The target is the transcriptional repressor PagR from a Flavobacteriales bacterium, or possibly one domain of it. Its site spans helices and loops, where hydrophobic side chains lie among acidic residues and lysines.

Target sequence: MIELKKLETASEMLKAIAHPMRIAIVDMLSDGKKLSVTEIHEALKIEQAVASHHLSILKNKGVLSHERMGKNCYYTLKHPRLSQIIICIDKCQNEI

The starting binder is a 112-residue nanobody: EVQLVESGGGLVQAGGSLRLSCVASGIDVRHSILAWYRQPPGNERDWVATIGNIITLYADSVKGRFTVSRDNAKNTLYLQMNSLEPEDTATYYCWDNGNKIWGQGTLVTVSS

Predicted complex (target, then binder):
């Protein structure tokens, strides 16, 4: 019962990460980085509305946290180890 | 204090290759969001590539010709430039997105 809910939560988190732009966002937020929407859209060279859309998906599915720091709002990985998913997949792709 | 020092620029013939280096101090390139930009003579700085943790994004104009890599032990970011064209002539800059710091730049001239 409790373990099934954990599996459902994990599934929703993986589904949220399963997009090229969202993978890039998770990768950029590695190692406890805090980035604003402005920093993310500029770094990825996508429109701010597009970045906001992807960030909302990740936040709503428990991948990211949203923090207010003074006048600015920042995103972080909700769990710092989530970036290891990207590293693991990258290693698998390089072992063909 | 964060510093970025580019090197490896020079004169190269069209079709040639060149590798640029960006040595960082005050940050760890392993954990930084870095970028390469270039400024053609008389023009604004143009984005070339953004380097996250392990994923790199490239401008369309350089895809397939330019490759970014890191050497964590030397705290250095590289830009391997292949199949160079005269339009690639520019001063190339390393950029630290987190600290908003530019390097001094290194000039690349591609002759026909």
């Amino acid at each position: 019962m409790i373990e099934l809910k954990k599996l459902e939560t994990a599934s929703e988190m993986l589904k949220a990460i399963a997009h090229p732009m969202r993978i890039a966002i998770v990768d950029m937020l590695s190692d406890g980085k805090k980035l604003s929407v402005t920093e993310i859209h500029e770094a990825l060279k996508i429109e701010q509305a597009v970045a906001s859309h992807h960030l909302s998906i990740l936040k709503n599915k428990g991948v990211l946290s949203h923090e207010r720091m003074g006048k600015n709002c920042y995103y972080t990985l909700k769990h710092p180890r989530l970036s290891q998913i990207i590293i693991c997949i990258d290693k698998c792709q390089n072992e063909i | 204090e964060v510093q970025l020092v580019e090197s490896g620029g020079g004169l190269v013939q069209a079709g040639g290759s060149l590798r640029l280096s960006c040595v960082a101090s005050g940050i760890d390139v392993r954990h930084s969001i870095l970028a390469w930009y270039r400024q053609p003579p008389g023009n604004e700085r143009d984005w070339v590539a953004t380097i996250g943790n392990i994923i790199t994004l490239y401008a369309d104009s350089v895809k397939g010709r330019f490759t970014v890599s890191r050497d964590n032990a030397k705290n250095t970011l590289y830009l391997q430039m292949n199949s160079l064209e005269p339009e690639d002539t520019a001063t190339y800059y390393c950029w630290d997105n987190g600290n908003k710091i530019w390097g001094q730049g290194t000039l690349v001239t591609v002759s026909s």

Numbering is sequential along each chain and follows no antibody scheme. All structures and binding outcomes here are computed, not measured.

Initially, the binder's CDR2 backbone hydrogen-bonds to target Asp27, CDR1 meets the loop around target Asp31, and framework Tyr37 and Trp47 contact target Lys45. Each mutant is built on the running best, and its mutations are carried forward only where stated.

The first mutant changes binder isoleucines 33 and 55 to valine. Ile33 touches target Met28, Lys33 and Leu35, and Ile55 touches target Ile23 and Asp27. The model suggests that the pair lowers affinity. No reliable pose emerges, although shorter side chains plausibly loosen the packing.

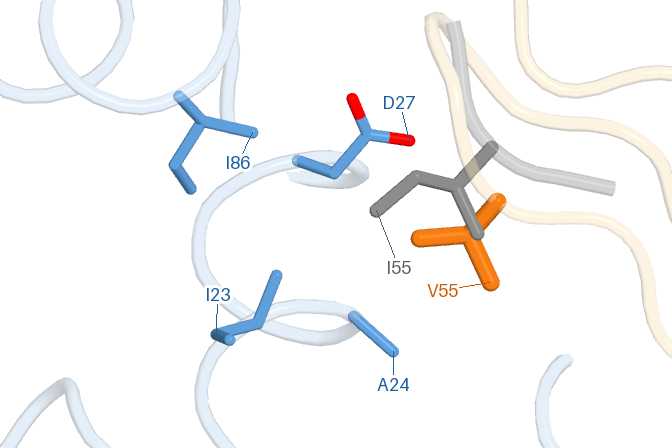
Isoleucine 55 to valine near target Ile23, Asp27 and Ile86, with the old side chain gray, the new one orange and target residues blue. The close-ups each come from a single predicted structure, whose polar contacts are dashed; the text counts only contacts that most of the models share.

Next, histidine 31 goes to threonine and glycine 98 to lysine. His31 hydrogen-bonds to target Asp31 and Lys33, while Gly98 has no steady contact. This mutant may well bind more tightly, by prediction, and becomes the running best. Thr31 only grazes target Lys33, and Lys98 target Glu39. Charge attraction may help, but such light contacts explain little.

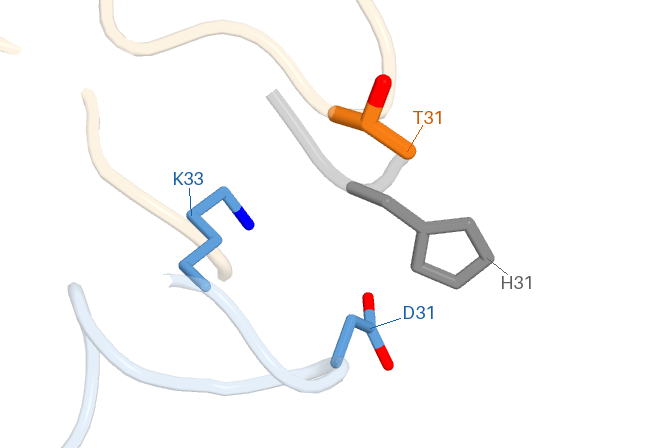
Histidine 31 to threonine, with target Asp31 and Lys33.

Isoleucine 54 to arginine is paired with lysine 100 to tyrosine. Ile54 rests against target Ile86, Ile87 and Asp90, and Lys100 forms a salt bridge with target Glu42. In silico, this looks like a large downgrade. The binder cannot be placed reliably; a charge beside hydrophobic residues and the removed salt bridge could both contribute.

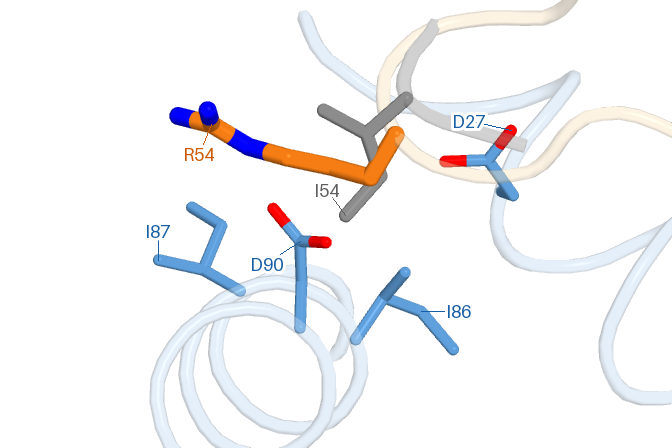
Isoleucine 54 to arginine, with target Ile86, Ile87 and Asp90.

Isoleucine 33 to methionine accompanies isoleucine 55 to valine. Ile33 now touches target Met28 and Leu35, and Ile55 touches target Ile23, Asp27 and Ile86. Modelled affinity is lower than before. The pose is uncertain, and Val55 is a recurring but unproven suspect.

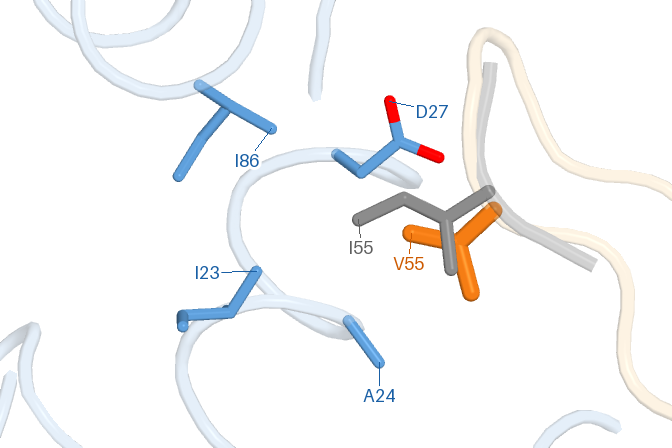
Isoleucine 55 to valine, with target Ile23, Asp27 and Ile86.

Threonine 31, which brushes target Lys33, goes to leucine, and leucine 57, against target Ala24 and Leu44, goes to tyrosine. The mutant is expected to bind far less tightly than the running best. Without a dependable pose, crowding by the tyrosine ring remains conjecture.

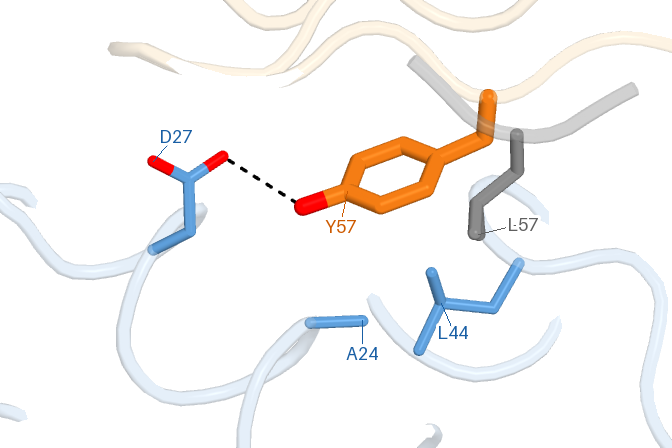
Leucine 57 to tyrosine, with target Ala24, Asp27 and Leu44.

Isoleucine 33 to leucine comes with threonine 50 to phenylalanine. Ile33 contacts target Met28 and Leu35, and Thr50 hydrogen-bonds to the backbone of target Ala43. Computation indicates a large downgrade. No clear pose results; phenylalanine lacks the hydroxyl and may be too bulky.

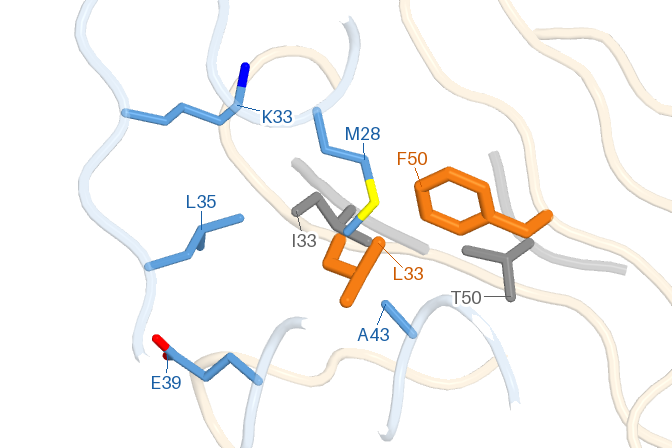
Isoleucine 33 to leucine and threonine 50 to phenylalanine, laid onto the earlier pose, with target Met28, Leu35 and Ala43.

Isoleucine 33, beside target Met28 and Leu35, goes to arginine, and isoleucine 54, beside target Ile86, Ile87 and Asp90, goes to phenylalanine. The model leaves affinity about where it was, so neither is kept. In a different pose, Arg33 forms salt bridges with target Asp27 and Asp31, while Phe54 reaches target Ile23. The new contacts may simply offset those lost.

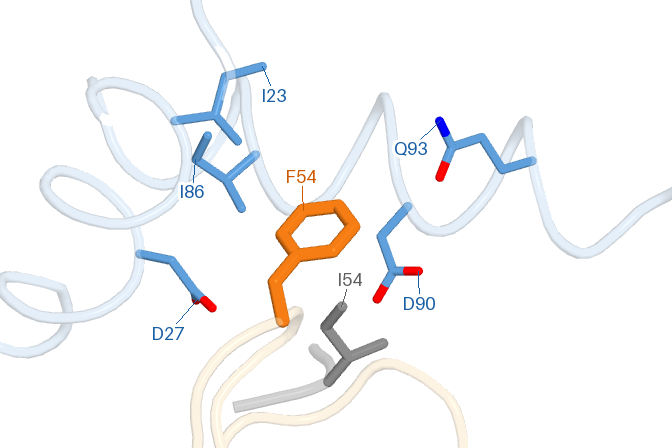
Isoleucine 54 to phenylalanine, with the old binder laid onto the new pose, near target Ile23, Asp27, Ile86 and Asp90.

Threonine 50 to arginine and isoleucine 54 to alanine alter the residues facing target Ala43 and the Ile86/Ile87 patch, respectively. Predicted binding is far weaker than for the running best. The pose is unresolved, but alanine probably covers too little of the patch, and arginine may fit poorly.

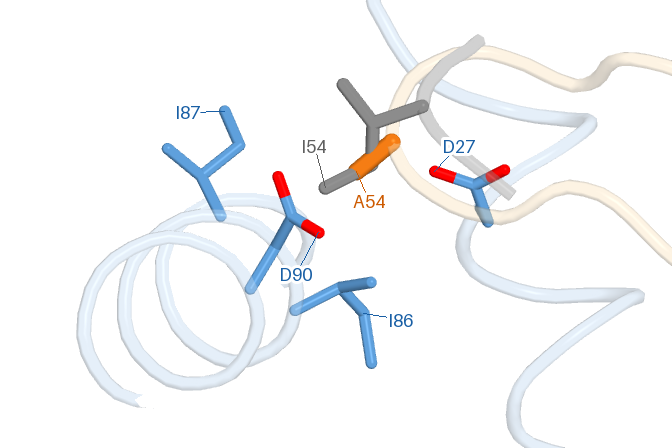
Isoleucine 54 to alanine, with target Ile86, Ile87 and Asp90.

Isoleucine 55 to threonine joins asparagine 97 to aspartate. Ile55 contacts target Ile23, Asp27 and Ile86, while Asn97 skims target Glu39, Glu42 and Ala43. In silico, this is a large step down. No trustworthy pose appears; threonine offers less hydrophobic surface, and aspartate may repel the glutamates.

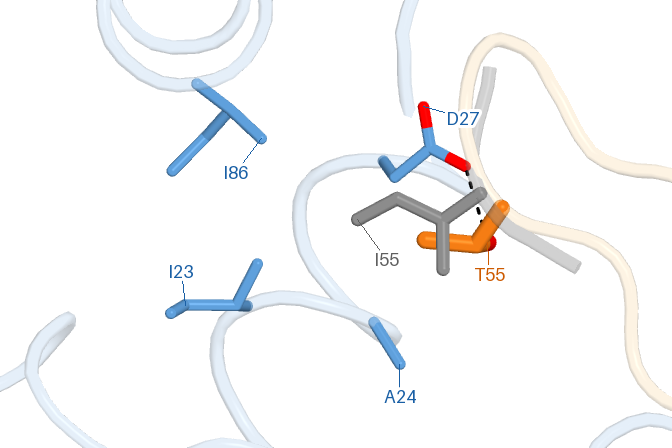
Isoleucine 55 to threonine, with target Ile23, Asp27 and Ile86.

Leucine 57, against target Ala24 and Leu44, goes to alanine, and tryptophan 95, without a steady target contact, goes to asparagine. The model suggests much lower affinity. Placement is uncertain; alanine may leave a gap, and Trp95 may support the nanobody's own structure.

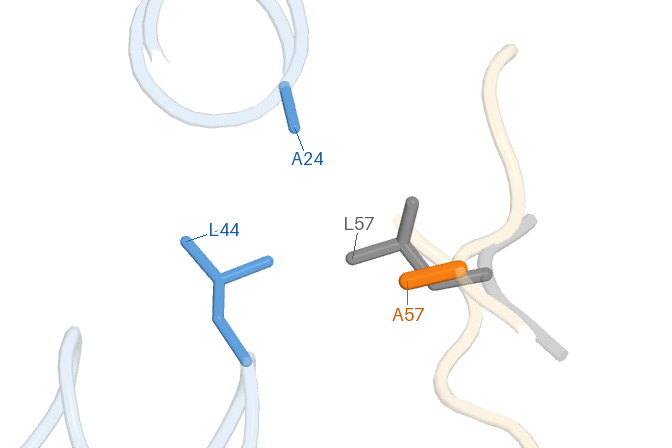
Leucine 57 to alanine, with target Ala24 and Leu44.

Aspartate 28 and asparagine 97 both go to leucine. Binder Asp28 has no lasting target contact, and Asn97 lightly touches target Glu39, Glu42 and Ala43. The mutant is predicted to bind far more tightly and becomes the running best. Leu97 settles against Glu39 and Ala43, probably burying their nonpolar carbons. Leu28 stays off the interface, but removing the negative charge may favor the new salt bridge from binder Arg30 to target Asp31.

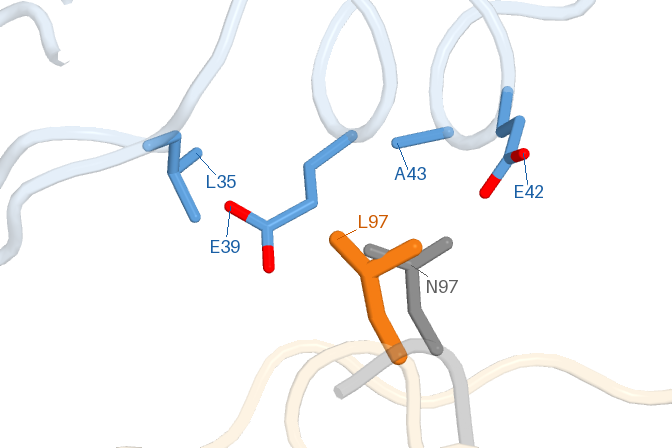
Asparagine 97 to leucine, with target Glu39, Glu42 and Ala43.

Leucine 97 to glutamine is combined with lysine 98 to arginine. Leu97 lies against target Glu39 and Ala43; Lys98 now pairs with Glu39 and hydrogen-bonds to the backbone of target Lys34. Computationally, this looks like a large downgrade. Arg98 keeps both polar interactions and Gln97 bonds to the Glu39 backbone, but neither packs against Glu39, which may account for the loss.

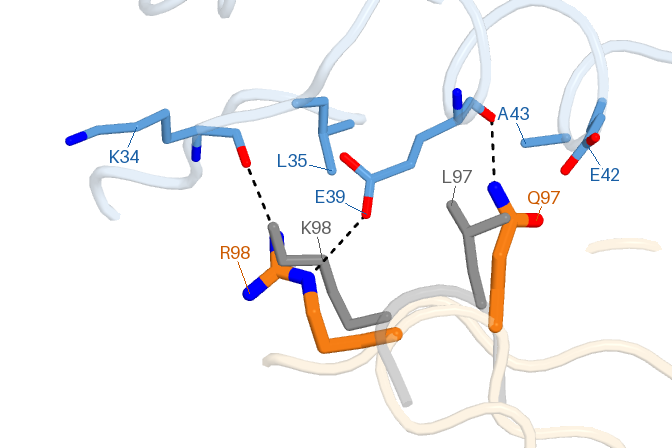
Leucine 97 to glutamine and lysine 98 to arginine, with target Lys34, Glu39 and Ala43.

Glycine 52, scarcely reaching target Asp27 and Met28, goes to histidine, and isoleucine 54, against target Ile86, Ile87 and Asp90, goes to leucine. Modelled affinity falls. Leu54 retains those partners and His52 meets Met28, but binder Ile33 loses Met28 and binder Thr50 loses target Ala43. The ring may displace its neighbors without compensating.

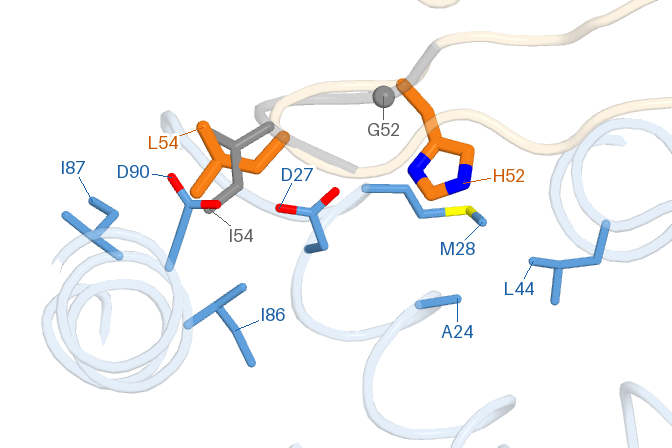
Glycine 52 to histidine and isoleucine 54 to leucine, with target Met28, Ile86 and Ile87.

From the same contacts, glycine 52 goes to leucine and isoleucine 54 to valine. This mutant is expected to bind more tightly and becomes the running best. Leu52 covers target Ala24 and Met28, and Val54 keeps isoleucine's partners. The added hydrophobic packing seems to outweigh lost contacts from binder Thr50 to target Ala43 and binder Ile33 to target Leu35.

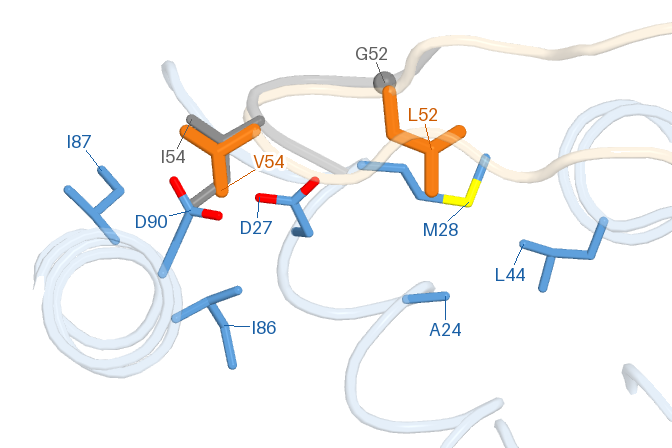
Glycine 52 to leucine and isoleucine 54 to valine, with target Ala24, Met28, Ile86 and Ile87.

Isoleucine 33, touching target Met28 and Lys33, goes to phenylalanine, and leucine 52, touching target Ala24 and Met28, goes to tyrosine. In silico, the pair is a large downgrade. Phe33 adds target Leu35, Tyr52 trades Ala24 for target Ala43 and Leu44, and binder Thr31 loses its backbone bond to Lys33. The rings may distort the fit.

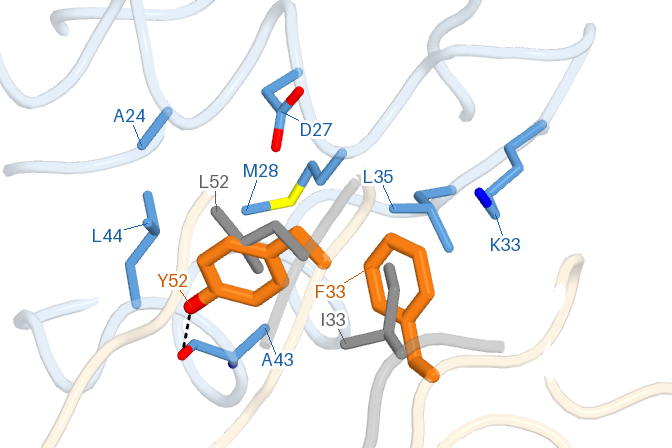
Isoleucine 33 to phenylalanine and leucine 52 to tyrosine, with target Met28, Leu35 and Ala43.

Valine 54 to threonine accompanies isoleucine 55 to glutamate. Val54 contacts target Ile86, Ile87 and Asp90, and Ile55 contacts target Ile23, Asp27 and Ile86. The model puts affinity far lower than before. Thr54 gains a hydrogen bond to Asp27, but neither residue touches Ile23 or Ile86, and Glu55 sits near Asp90. Lost packing and charge repulsion are the likely costs.

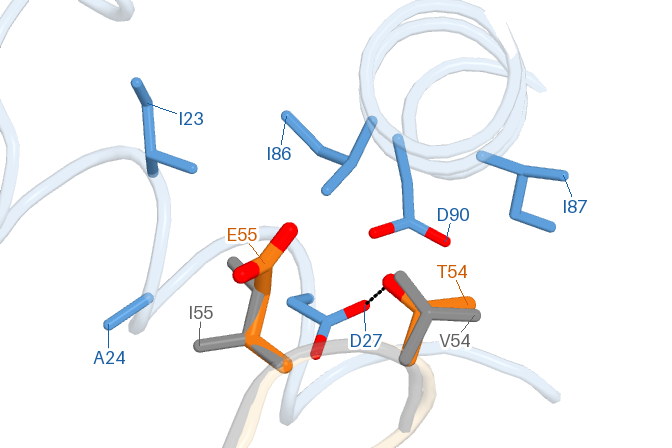
Valine 54 to threonine and isoleucine 55 to glutamate, with target Ile23, Ile86 and Asp90.

At the same hydrophobic patch, valine 54 goes to lysine and isoleucine 55 to histidine. The mutant is predicted to bind far less tightly. Both backbone bonds to target Asp27 survive, but these residues lose target Ile23 and Ile87, suggesting that the bonds need nonpolar packing alongside them.

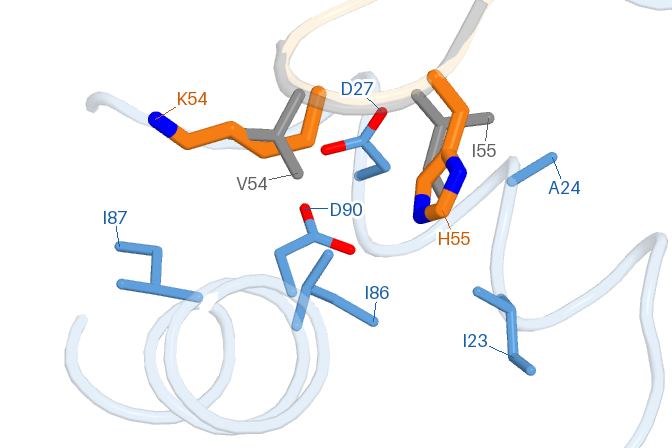
Valine 54 to lysine and isoleucine 55 to histidine, with target Ile23, Asp27 and Ile87.

Asparagine 53, hydrogen-bonded to target Asp27 and Ser30, goes to lysine, and isoleucine 55, against target Ile23, Asp27 and Ile86, goes to valine. Computation points to a downgrade. Lys53 exchanges Ser30 for a salt bridge with target Asp31, while binder Lys100 loses its bridge to target Glu42. Val55 misses Ile23 and Ile86, which could also explain the earlier Val55 results.

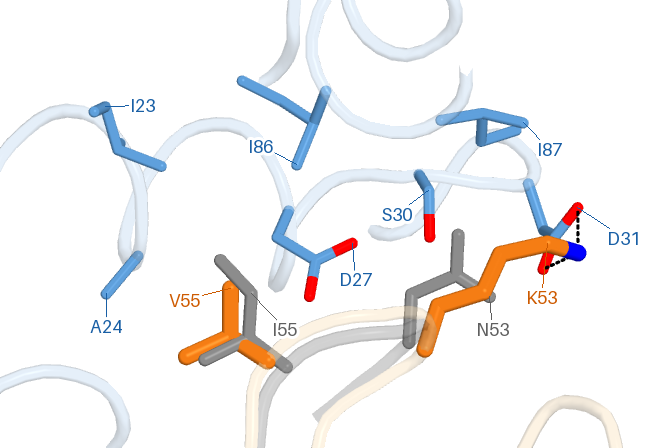
Asparagine 53 to lysine and isoleucine 55 to valine, with target Ile23, Ser30, Asp31 and Ile86.

Leucine 52, against target Ala24 and Met28, goes to tryptophan, and leucine 57, against target Leu44, goes to tyrosine. The model suggests much lower affinity. Trp52 hydrogen-bonds to target Ala24 and Asp27, and Tyr57 to Leu44, while binder Asn53 loses its bond to target Ser30. The broader contacts do not explain the drop, though crowding might.

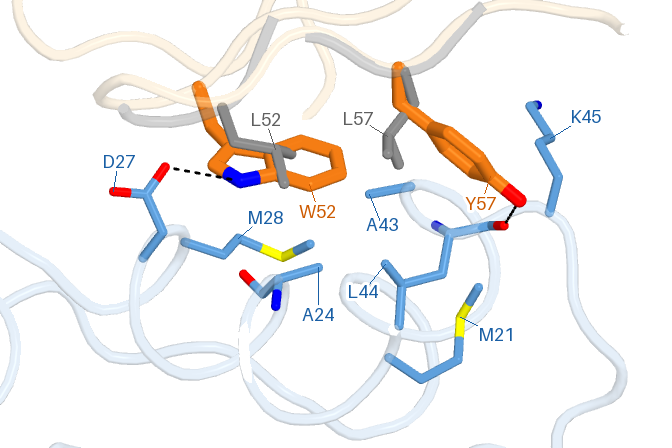
Leucine 52 to tryptophan and leucine 57 to tyrosine, with target Ala24, Asp27 and Leu44.

The overall best design carries Leu28, Thr31, Leu52, Val54, Leu97 and Lys98. Its interface is modelled with confidence, and its predicted binding is far better than that of the start. The mutations arrive in pairs, so none earns individual credit.

Final sequence: EVQLVESGGGLVQAGGSLRLSCVASGILVRTSILAWYRQPPGNERDWVATILNVITLYADSVKGRFTVSRDNAKNTLYLQMNSLEPEDTATYYCWDLKNKIWGQGTLVTVSS

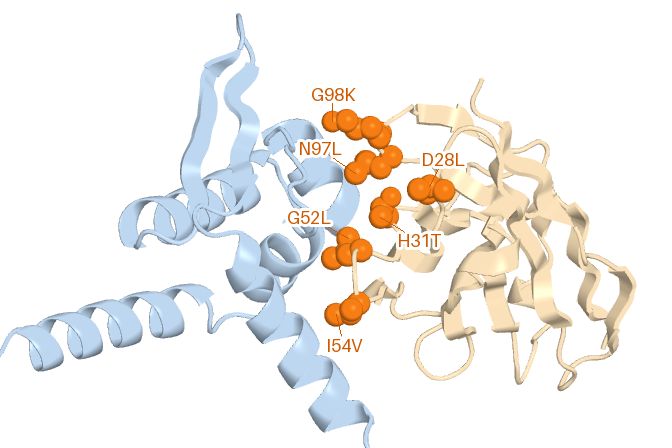
The final complex, with the target pale blue, the binder pale orange and side chains that differ from the start as orange spheres.

The predictions favor a CDR2 whose backbone at positions 53 to 55 hydrogen-bonds to target Asp27, surrounded by medium-sized aliphatic side chains. Binder Leu52 covers target Ala24 and Met28, Val54 covers target Ile86 and Ile87, Ile55 reaches target Ile23, and Leu57 meets target Leu44. Binder Ile33 and Leu97 extend this packing to target Met28 and Ala43, respectively. Polar contacts complete the interface: binder Asn53 with target Ser30, binder Tyr37 with target Lys45, and binder Lys98 and Lys100 with target Glu39 and Glu42.

Within the limits of paired mutations, the predictions disfavor aromatic rings at binder positions 52 and 57, bulky residues at 50, polar or charged residues at 54, 55 and 97, alanine at 54 or 57, and any shortening of Ile55. Extra hydrogen bonds do not appear to compensate for a poorer hydrophobic fit.